Nanobody design against an Smr/MutS family protein

The target is an Smr/MutS family protein from Oscillospiraceae, possibly just one domain of it: MRFKREGPVAVVDLHGVYEREARMLLEGWLNQAPEEVQELRVIHGYQRGTVLRDMVREEFAHPRVAVVLPSLNPGETRLLLRNPGKEKRTGPQTHGKKRGR

The starting nanobody, numbered sequentially along the chain, is: QVQLVESGGGLVQAGGSLRLSCAASGATISTYPMTWFRQAPGKEREFVAAVSGSGGSTTYLPSVKGRFTISRDNAKNTVYLQMSSLKPEDTAVYYCGGLMDDRQITEKRIDYWGQGTQVTVSS

Predicted structure:
């Protein structure tokens, strides 16, 4: 399984995954991620160009993601997650195209 | 133009507490998400905590969760970082930052930065 979880932290290895499939995997998992998961660590590689890294760090957006942390490990990015209900209830959350819809 | 001024840093023993303040001027911060970042010597600036414009949502770097609390006082146009159970690895310059929208927080997306306040935790 590409996603592994240890308590509040999940890890996904996207090595060798095409960018479009990687987006679908991230979106699908985040849509159903348990509320108690607070961080998703994304392993995307560092030697074969920047397509996955740039997608994860610069382009990808999802309502569960609050903070994108670049790691000192160049092949990894950390996503800090927010509670699913709070961000949907906090008012001026924009809809549609802005965040990966 | 928005200015952010941090204060409250200093030298403290491990296990101690400090409260940082970030006073804003030039705009009312009540609609802006506000953040704290920190930078230790030789390291990149790292996210510490964020609070939404409404104040109802907070997010923390996992290593500080349970020890640090971000809050805001919109009447004073000020954001706070209450730090407890401080450790030597918390030693850094702490920066307040603000965003103009509600997108995912990254260092690159911070629209306004303060000058920073030094926190030094001795063992």
């Amino acid at each position: 399984m590409r996603f592994k979880r240890e308590g509040p932290v999940a890890v996904v290895d996207l090595h060798g995954v095409y960018e479009r499939e990687a987006r679908m995997l991230l979106e699908g998992w985040l849509n159903q991620a348990p509320e108690e998961v607070q961080e998703l660590r994304v392993i995307h590689g560092y030697q074969r160009g920047t397509v996955l890294r740039d997608m994860v760090r610069e382009e990808f957006a999802h309502p569960r993601v609050a903070v994108v942390l670049p790691s000192l490990n160049p092949g990894e990015t950390r996503l800090l997650l927010r509670n699913p209900g709070k961000e949907k209830r906090t008012g001026p959350q924009t809809h549609g195209k802005k965040r990966g819809r | 133009q928005v200015q952010l001024v941090e204060s409250g840093g200093g030298l403290v023993q491990a296990g101690g507490s400090l409260r940082l303040s970030c006073a804003a001027s030039g705009a009312t911060i009540s609609t802006y998400p506000m953040t704290w970042f920190r930078q230790a010597p030789g390291k990149e600036r790292e996210f510490v905590a964020a609070v939404s414009g409404s104040g109802g949502s907070t997010t923390y770097l996992p290593s500080v969760k349970g020890r640090f609390t971000i809050s805001r006082d919109n009447a004073k146009n000020t954001v706070y970082l209450q730090m407890s159970s401080l450790k030597p690895e918390d030693t850094a310059v702490y920066y307040c930052g603000g965003l103009m929208d509600d997108r995912q927080i990254t260092e690159k997306r911070i629209d306004y930065w303060g000058q920073g306040t030094q926190v030094t935790v001795s063992s």

All structures and effects described here are a structural model's predictions, and none has been checked by experiment.

1. The first round swaps S57A in the binder's CDR2, and the calculation disfavors it. The serine has no lasting contact with the target, yet with alanine the model cannot place the binder reliably. No lost contact explains this. The starting design remains the parent sequence, the best so far and the basis for comparison.

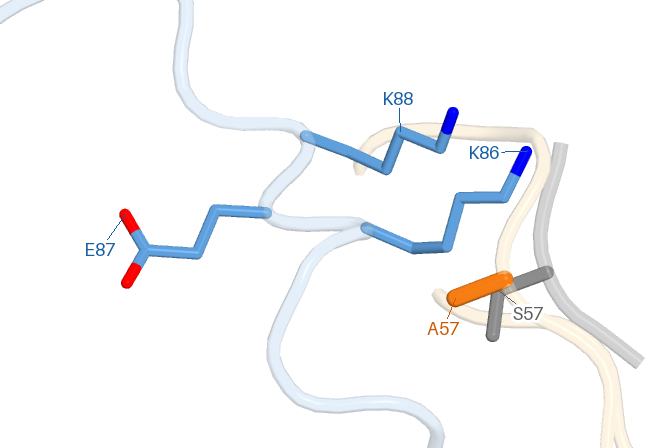
S57A near target K86, E87 and K88, with the old side chain in gray, the new one in orange and target residues in blue. Dashes in these pictures mark polar contacts in a single prediction; the description keeps to bonds found in a majority of the models.

2. S54R, also in CDR2, is predicted to be tolerated, without gain. The serine makes no steady contact, and the much longer arginine only grazes target G91 as the binder changes position. The added charge finds no partner, and the swap is dropped.

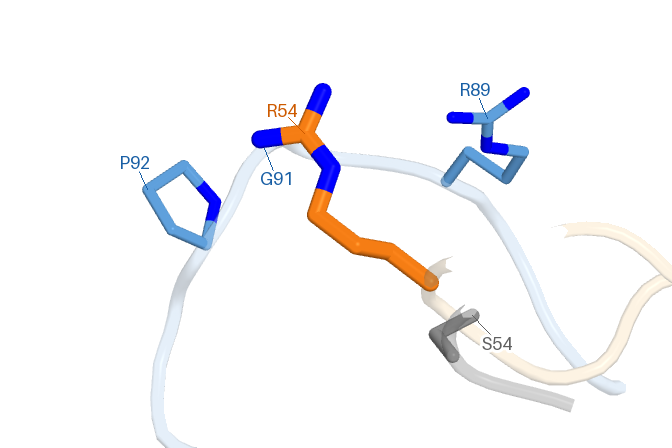
S54R near target R89, G91 and P92, with the old binder overlaid on the new pose.

3. With S57L in CDR2 and D102Q, R103W and Q104E in CDR3, the modelled interface deteriorates sharply. In the parent sequence, binder R103 lies against the like-charged target K98 and R99, while Q104 hydrogen bonds to the backbone of target F60 and H62. The variant has no dependable placement, so its contacts cannot be read and no single swap can be blamed. All four are discarded.

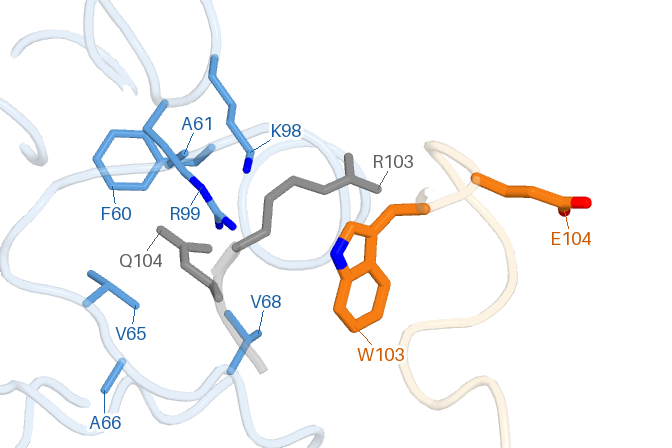
Q104E and R103W near target F60, A61, V65, A66, V68, K98 and R99, with the variant overlaid on the earlier pose.

4. P33T in CDR1 is favored by the calculation. Neither residue keeps contact with the target, but a backbone hydrogen bond appears between binder D102 and target R82. Removing proline's rigid ring may let the neighboring loops settle differently, which would make the benefit indirect. T33 enters the parent sequence.

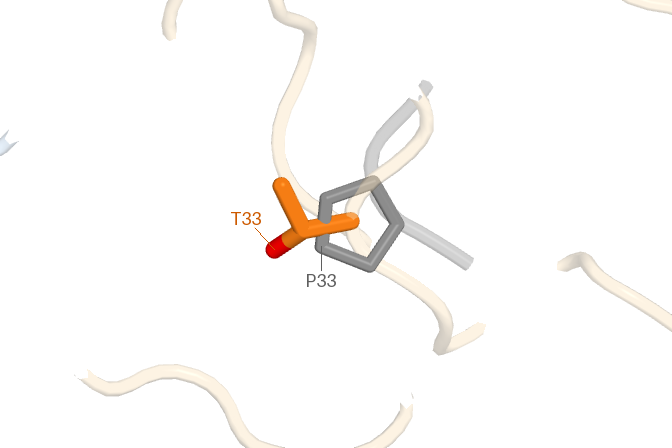
P33T, with no target residue close enough to draw.

5. G55S in CDR2 leaves the prediction essentially unchanged. Neither glycine nor serine engages the target here, and the loop seems indifferent to the small added side chain. The parent sequence keeps its glycine.

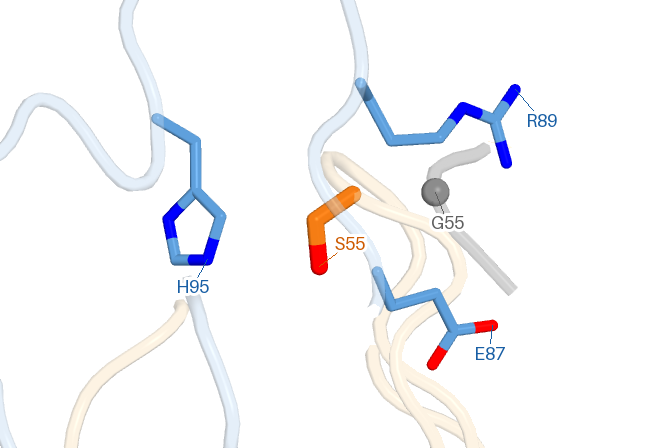
G55S near target E87, R89 and H95.

6. This round combines S30Y in CDR1, G55S in CDR2, and Q104P and I105V in CDR3, and the modelled interface improves. Proline gives up the glutamine's hydrogen bonds but still rests against target A61 and V65. Valine, like isoleucine, pairs backbone to backbone with target A66 and V68 and leans on V67, as at the edge of a beta sheet. The binder repositions: its S55 meets target K86, its R109 hydrogen bonds to the backbone of target E58, and the D102 bond disappears. Y30 stays off the target. The credit cannot be divided, and all four swaps are kept.

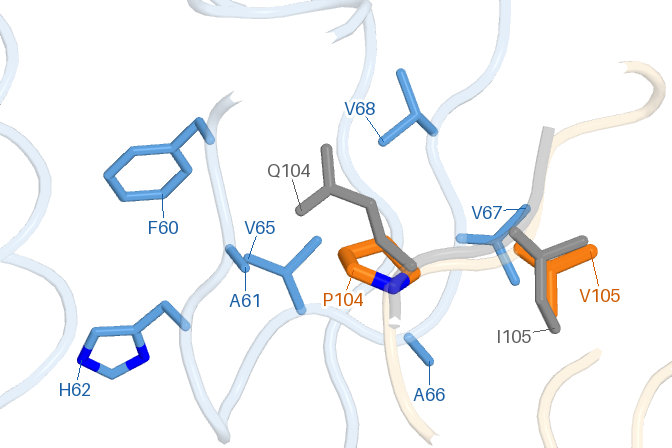
Q104P and I105V near target F60, A61, H62, V65, A66, V67 and V68.

7. R109G in CDR3 is predicted to be damaging. Glycine has no side chain to reach the backbone of target E58, so the arginine's hydrogen bond is lost and the binder sits differently. That bond may help hold CDR3 against the target's helix. R109 stays.

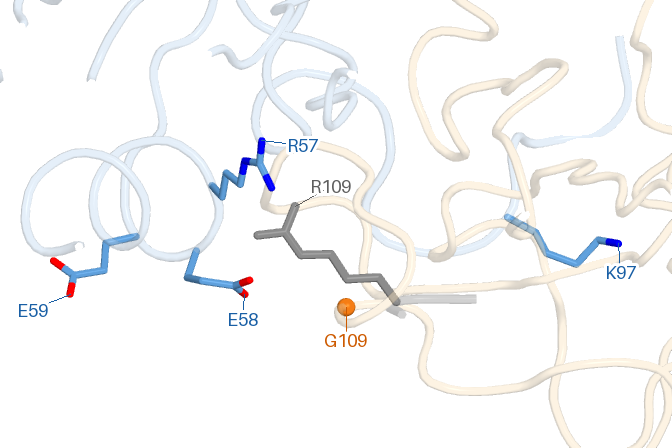
R109G near target R57, E58, E59 and K97.

8. The calculation disfavors R109K at the same position. Lysine keeps both the charge and the bond to target E58's backbone, and in the altered arrangement binder S55 even reaches target E87. The contacts therefore do not explain the decline. Arginine's broad guanidinium group may suit the site better than a single amine, and it is retained.

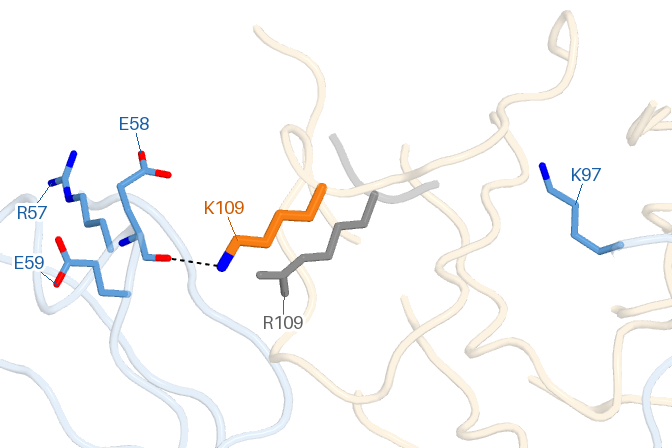
R109K near target R57, E58, E59 and K97.

9. S55E and T59S in CDR2, with P104V and V105L in CDR3, are strongly disfavored. The model no longer settles on a credible complex. In the parent sequence, binder T59, P104 and V105 cover a nonpolar target patch that includes V65, A66, V67 and L80. Reshaping so much of that fit at once could be the trouble, though S55E may also contribute. None is kept.

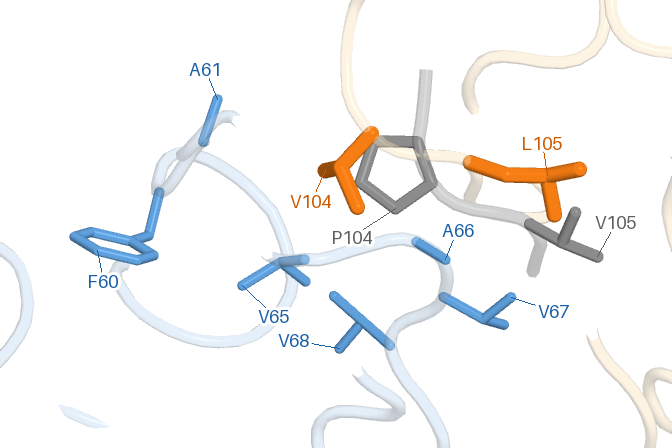
P104V and V105L near target F60, A61, V65, A66, V67 and V68.

10. Under V105T in CDR3, the modelled interface deteriorates. Threonine has nearly valine's shape, and preserves both the backbone pairing with target A66 and V68 and the contact with V67. The likely cost is chemical, since a hydroxyl replaces a methyl beside a hydrophobic side chain. Valine remains.

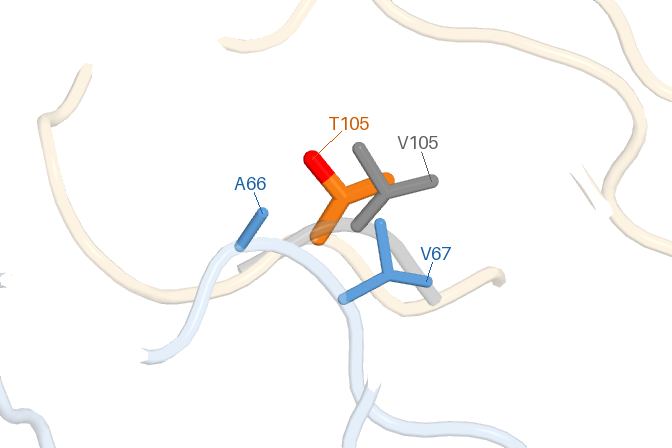
V105T near target A66 and V67.

11. T106Q in CDR3 is predicted to be advantageous. Threonine only rests against target V68, whereas glutamine does that and extends its amide to the backbone of target R57. Binder R109 also bonds to that backbone now, and binder P104 trades target A61 for V67. The longer side chain appears to link the target's strand and helix, and it is carried forward.

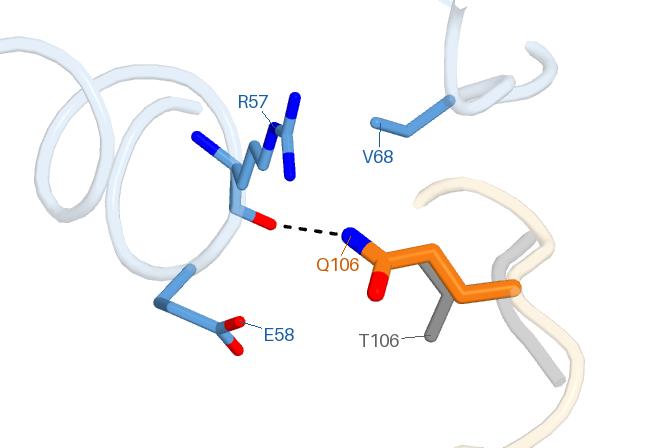
T106Q near target R57, E58 and V68.

12. The calculation favors the next set, S52D and S57I in CDR2 with L99Q and M100K in CDR3. As the binder adjusts its position, the previously unengaged 52 forms a salt bridge with target R82. At binder 57, serine had been touching target K86, and isoleucine lies against R82 and E87 instead, plausibly along their aliphatic stems. Binder 99 and 100 remain out of contact. The CDR2 pair is the more obvious explanation, but neither swap is tested alone. All four join the parent sequence.

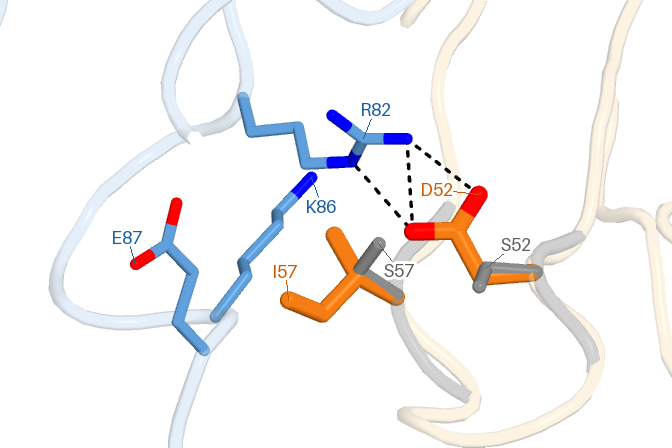
S57I and S52D near target R82, K86 and E87, with the old binder overlaid on the new pose.

13. Q106T, reversing the earlier CDR3 swap, is predicted to be tolerated. Contact with target V68 survives, while the hydrogen bond to target R57 goes at no clear cost. Glutamine's advantage thus seems to depend on context, perhaps mattering less once CDR2 grips R82. The parent sequence keeps Q106.

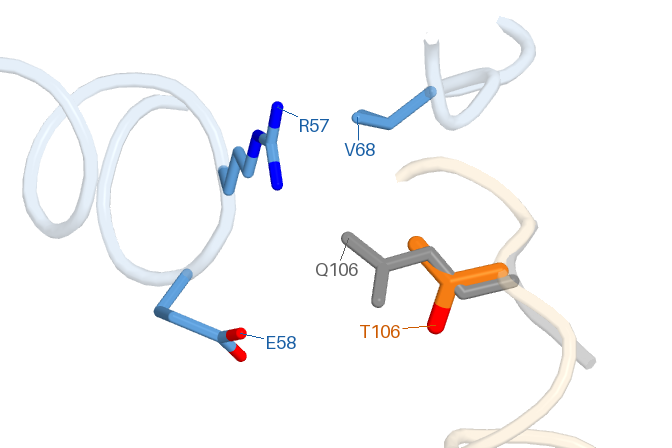
Q106T near target R57, E58 and V68.

14. S55D in CDR2 comes out about even. The serine has no steady contact in this parent sequence, and aspartate forms a salt bridge with target R82 as the binder moves. Binder D52 already pairs with that arginine, so another acid may have little to add. The swap is not adopted.

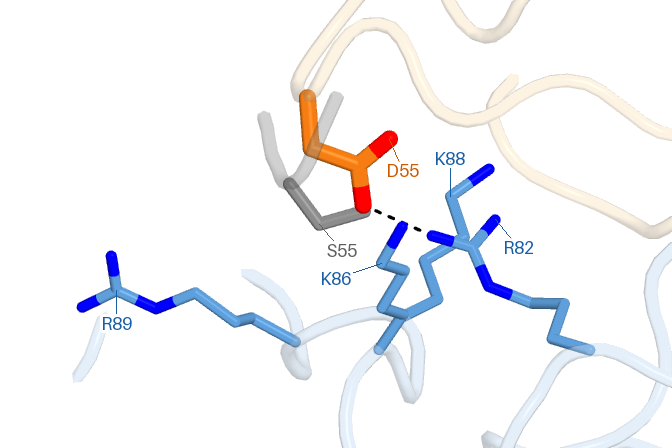
S55D near target R82, K86, K88 and R89.

15. Together, Y30E in CDR1, D52E in CDR2, and Q106I and K108N in CDR3 are predicted to be damaging. Binder 30 stays clear of the target, and E52 keeps the bridge to target R82. Isoleucine still touches target V68 but cannot hydrogen bond to R57, and neutral asparagine only brushes target E58, where lysine had a salt bridge. Binder P104 also loses target V67 and V68, and R109 loses the R57 backbone. A loosened CDR3 is the likeliest cause, though no swap is isolated, and the set is rejected.

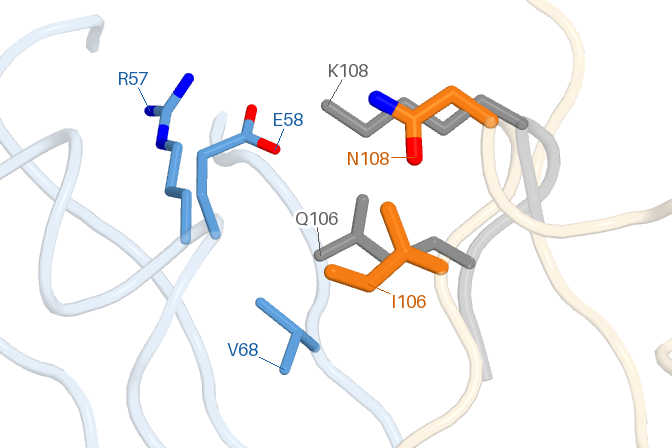
Q106I and K108N near target R57, E58 and V68.

16. Y30H in CDR1 makes no appreciable difference to the calculation. Neither ring holds a contact with the target, which suggests that this position contributes little directly. Tyrosine stays.

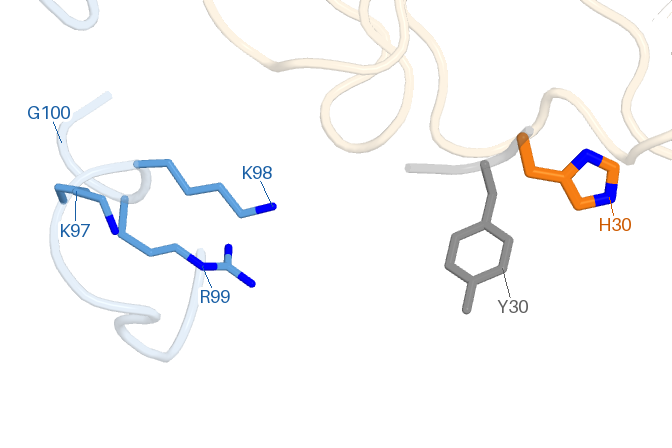
Y30H near target K97, K98, R99 and G100.

17. This round tries Y30R in CDR1, D52E and S54G in CDR2, and Q106T in CDR3, and the modelled interface holds level. Binder 30 and 54 remain unengaged, and E52 lies along target R82 with the salt bridge intact. The binder moves, its 106 and 109 lose the target R57 backbone, and its P104 leaves target V67. Round 15 has similar losses but also removes K108, which hints that the lysine matters. The parent sequence stands.

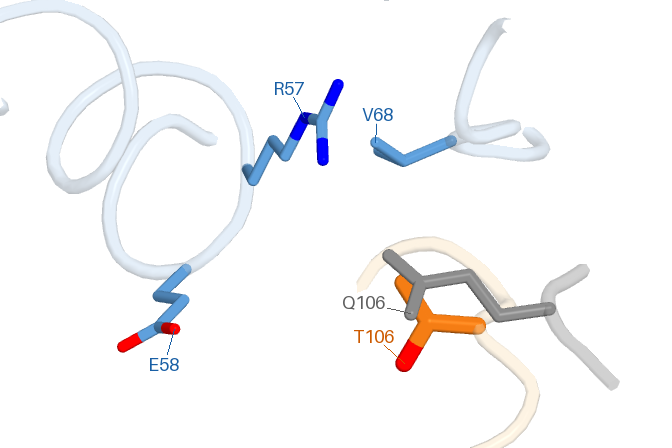
Q106T near target R57, E58 and V68.

18. V105L in CDR3 is predicted to be tolerated. Leucine maintains the backbone pairing with target A66 and V68 and the contact with V67, although the binder resettles, with its P104 leaving target V67 and its framework P62 leaving target L80. This swap alone probably does not account for round 9. With nothing gained, valine is retained.

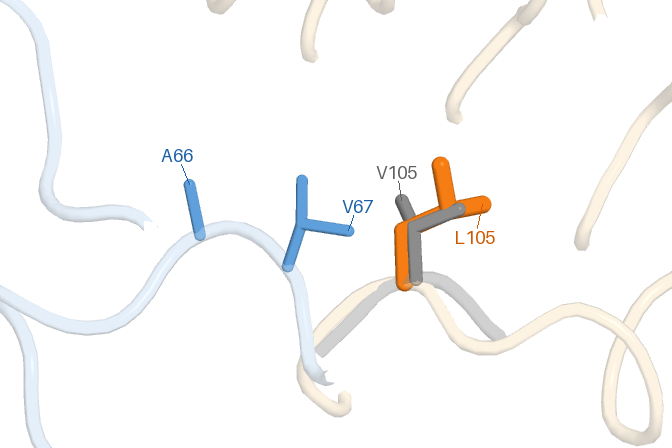
V105L near target A66 and V67.

19. With T31L in CDR1, S54G and I57R in CDR2, and V105N in CDR3, the modelled interface deteriorates badly. Binder 31 and 54 make no contact before or after. The new arginine hydrogen bonds to the backbone of target N83, but brings positive charge up against target R82. Asparagine keeps the strand pairing while setting a polar amide against target V67. In the rearranged complex, binder R103 and P104 gain target E58 and A61 respectively, while binder T59 and K65 lose target L80 and Q38. Charge repulsion and misplaced polarity are both plausible causes, and all four swaps are dropped.

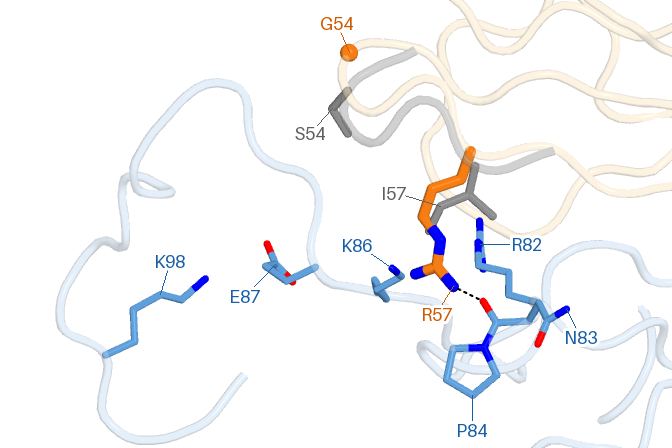
I57R and S54G near target R82, N83, P84, K86, E87 and K98.

The best design is the parent sequence from round 12, which carries S30Y, P33T, S52D, G55S, S57I, L99Q, M100K, Q104P, I105V and T106Q. The calculation favors it far above the start and models its interface with confidence.

Its sequence is: QVQLVESGGGLVQAGGSLRLSCAASGATIYTYTMTWFRQAPGKEREFVAAVDGSSGITTYLPSVKGRFTISRDNAKNTVYLQMSSLKPEDTAVYYCGGQKDDRPVQEKRIDYWGQGTQVTVSS

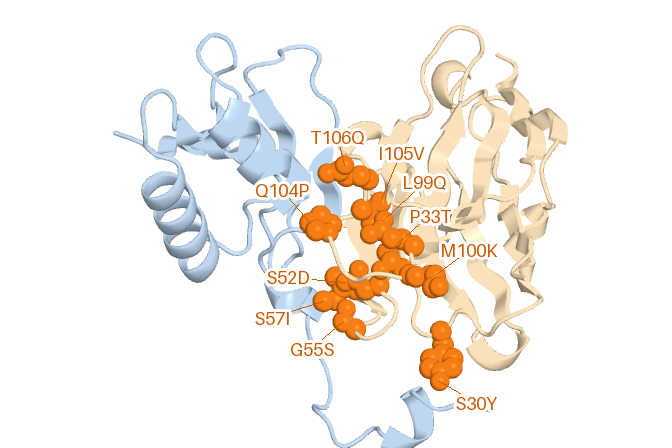
The whole final complex, with the target in pale blue, the binder in pale orange and side chains that differ from the start as orange spheres.

For this target, the predictions favor a binder that pairs with the A66 to L69 strand and covers its nonpolar surface. Binder 105 supplies the backbone pairing and does best with an aliphatic side chain, such as valine or leucine, against target V67. Binder P104 covers target V65, V67 and V68, while T59 and the framework residues F47 and P62 extend the patch to target L80. Framework K65 touches target Q38, though these framework positions are never varied.

Polar anchors flank this core. At the target's R57 and E58 helix, the predictions favor arginine at binder 109 for backbone hydrogen bonds and, less certainly, lysine at 108 for the salt bridge. Binder 106 rests on target V68, with glutamine helpful in one setting and threonine as good in another. At target R82, the favored combination is an acid at binder 52 with isoleucine at 57. Threonine at binder 33 is preferred to proline, apparently indirectly, and positions 30 and 54 look permissive.

The predictions argue against a polar side chain at binder 105, against glycine or lysine at 109 and, more tentatively, against positive charge facing target R82 or reshaping several core contacts at once.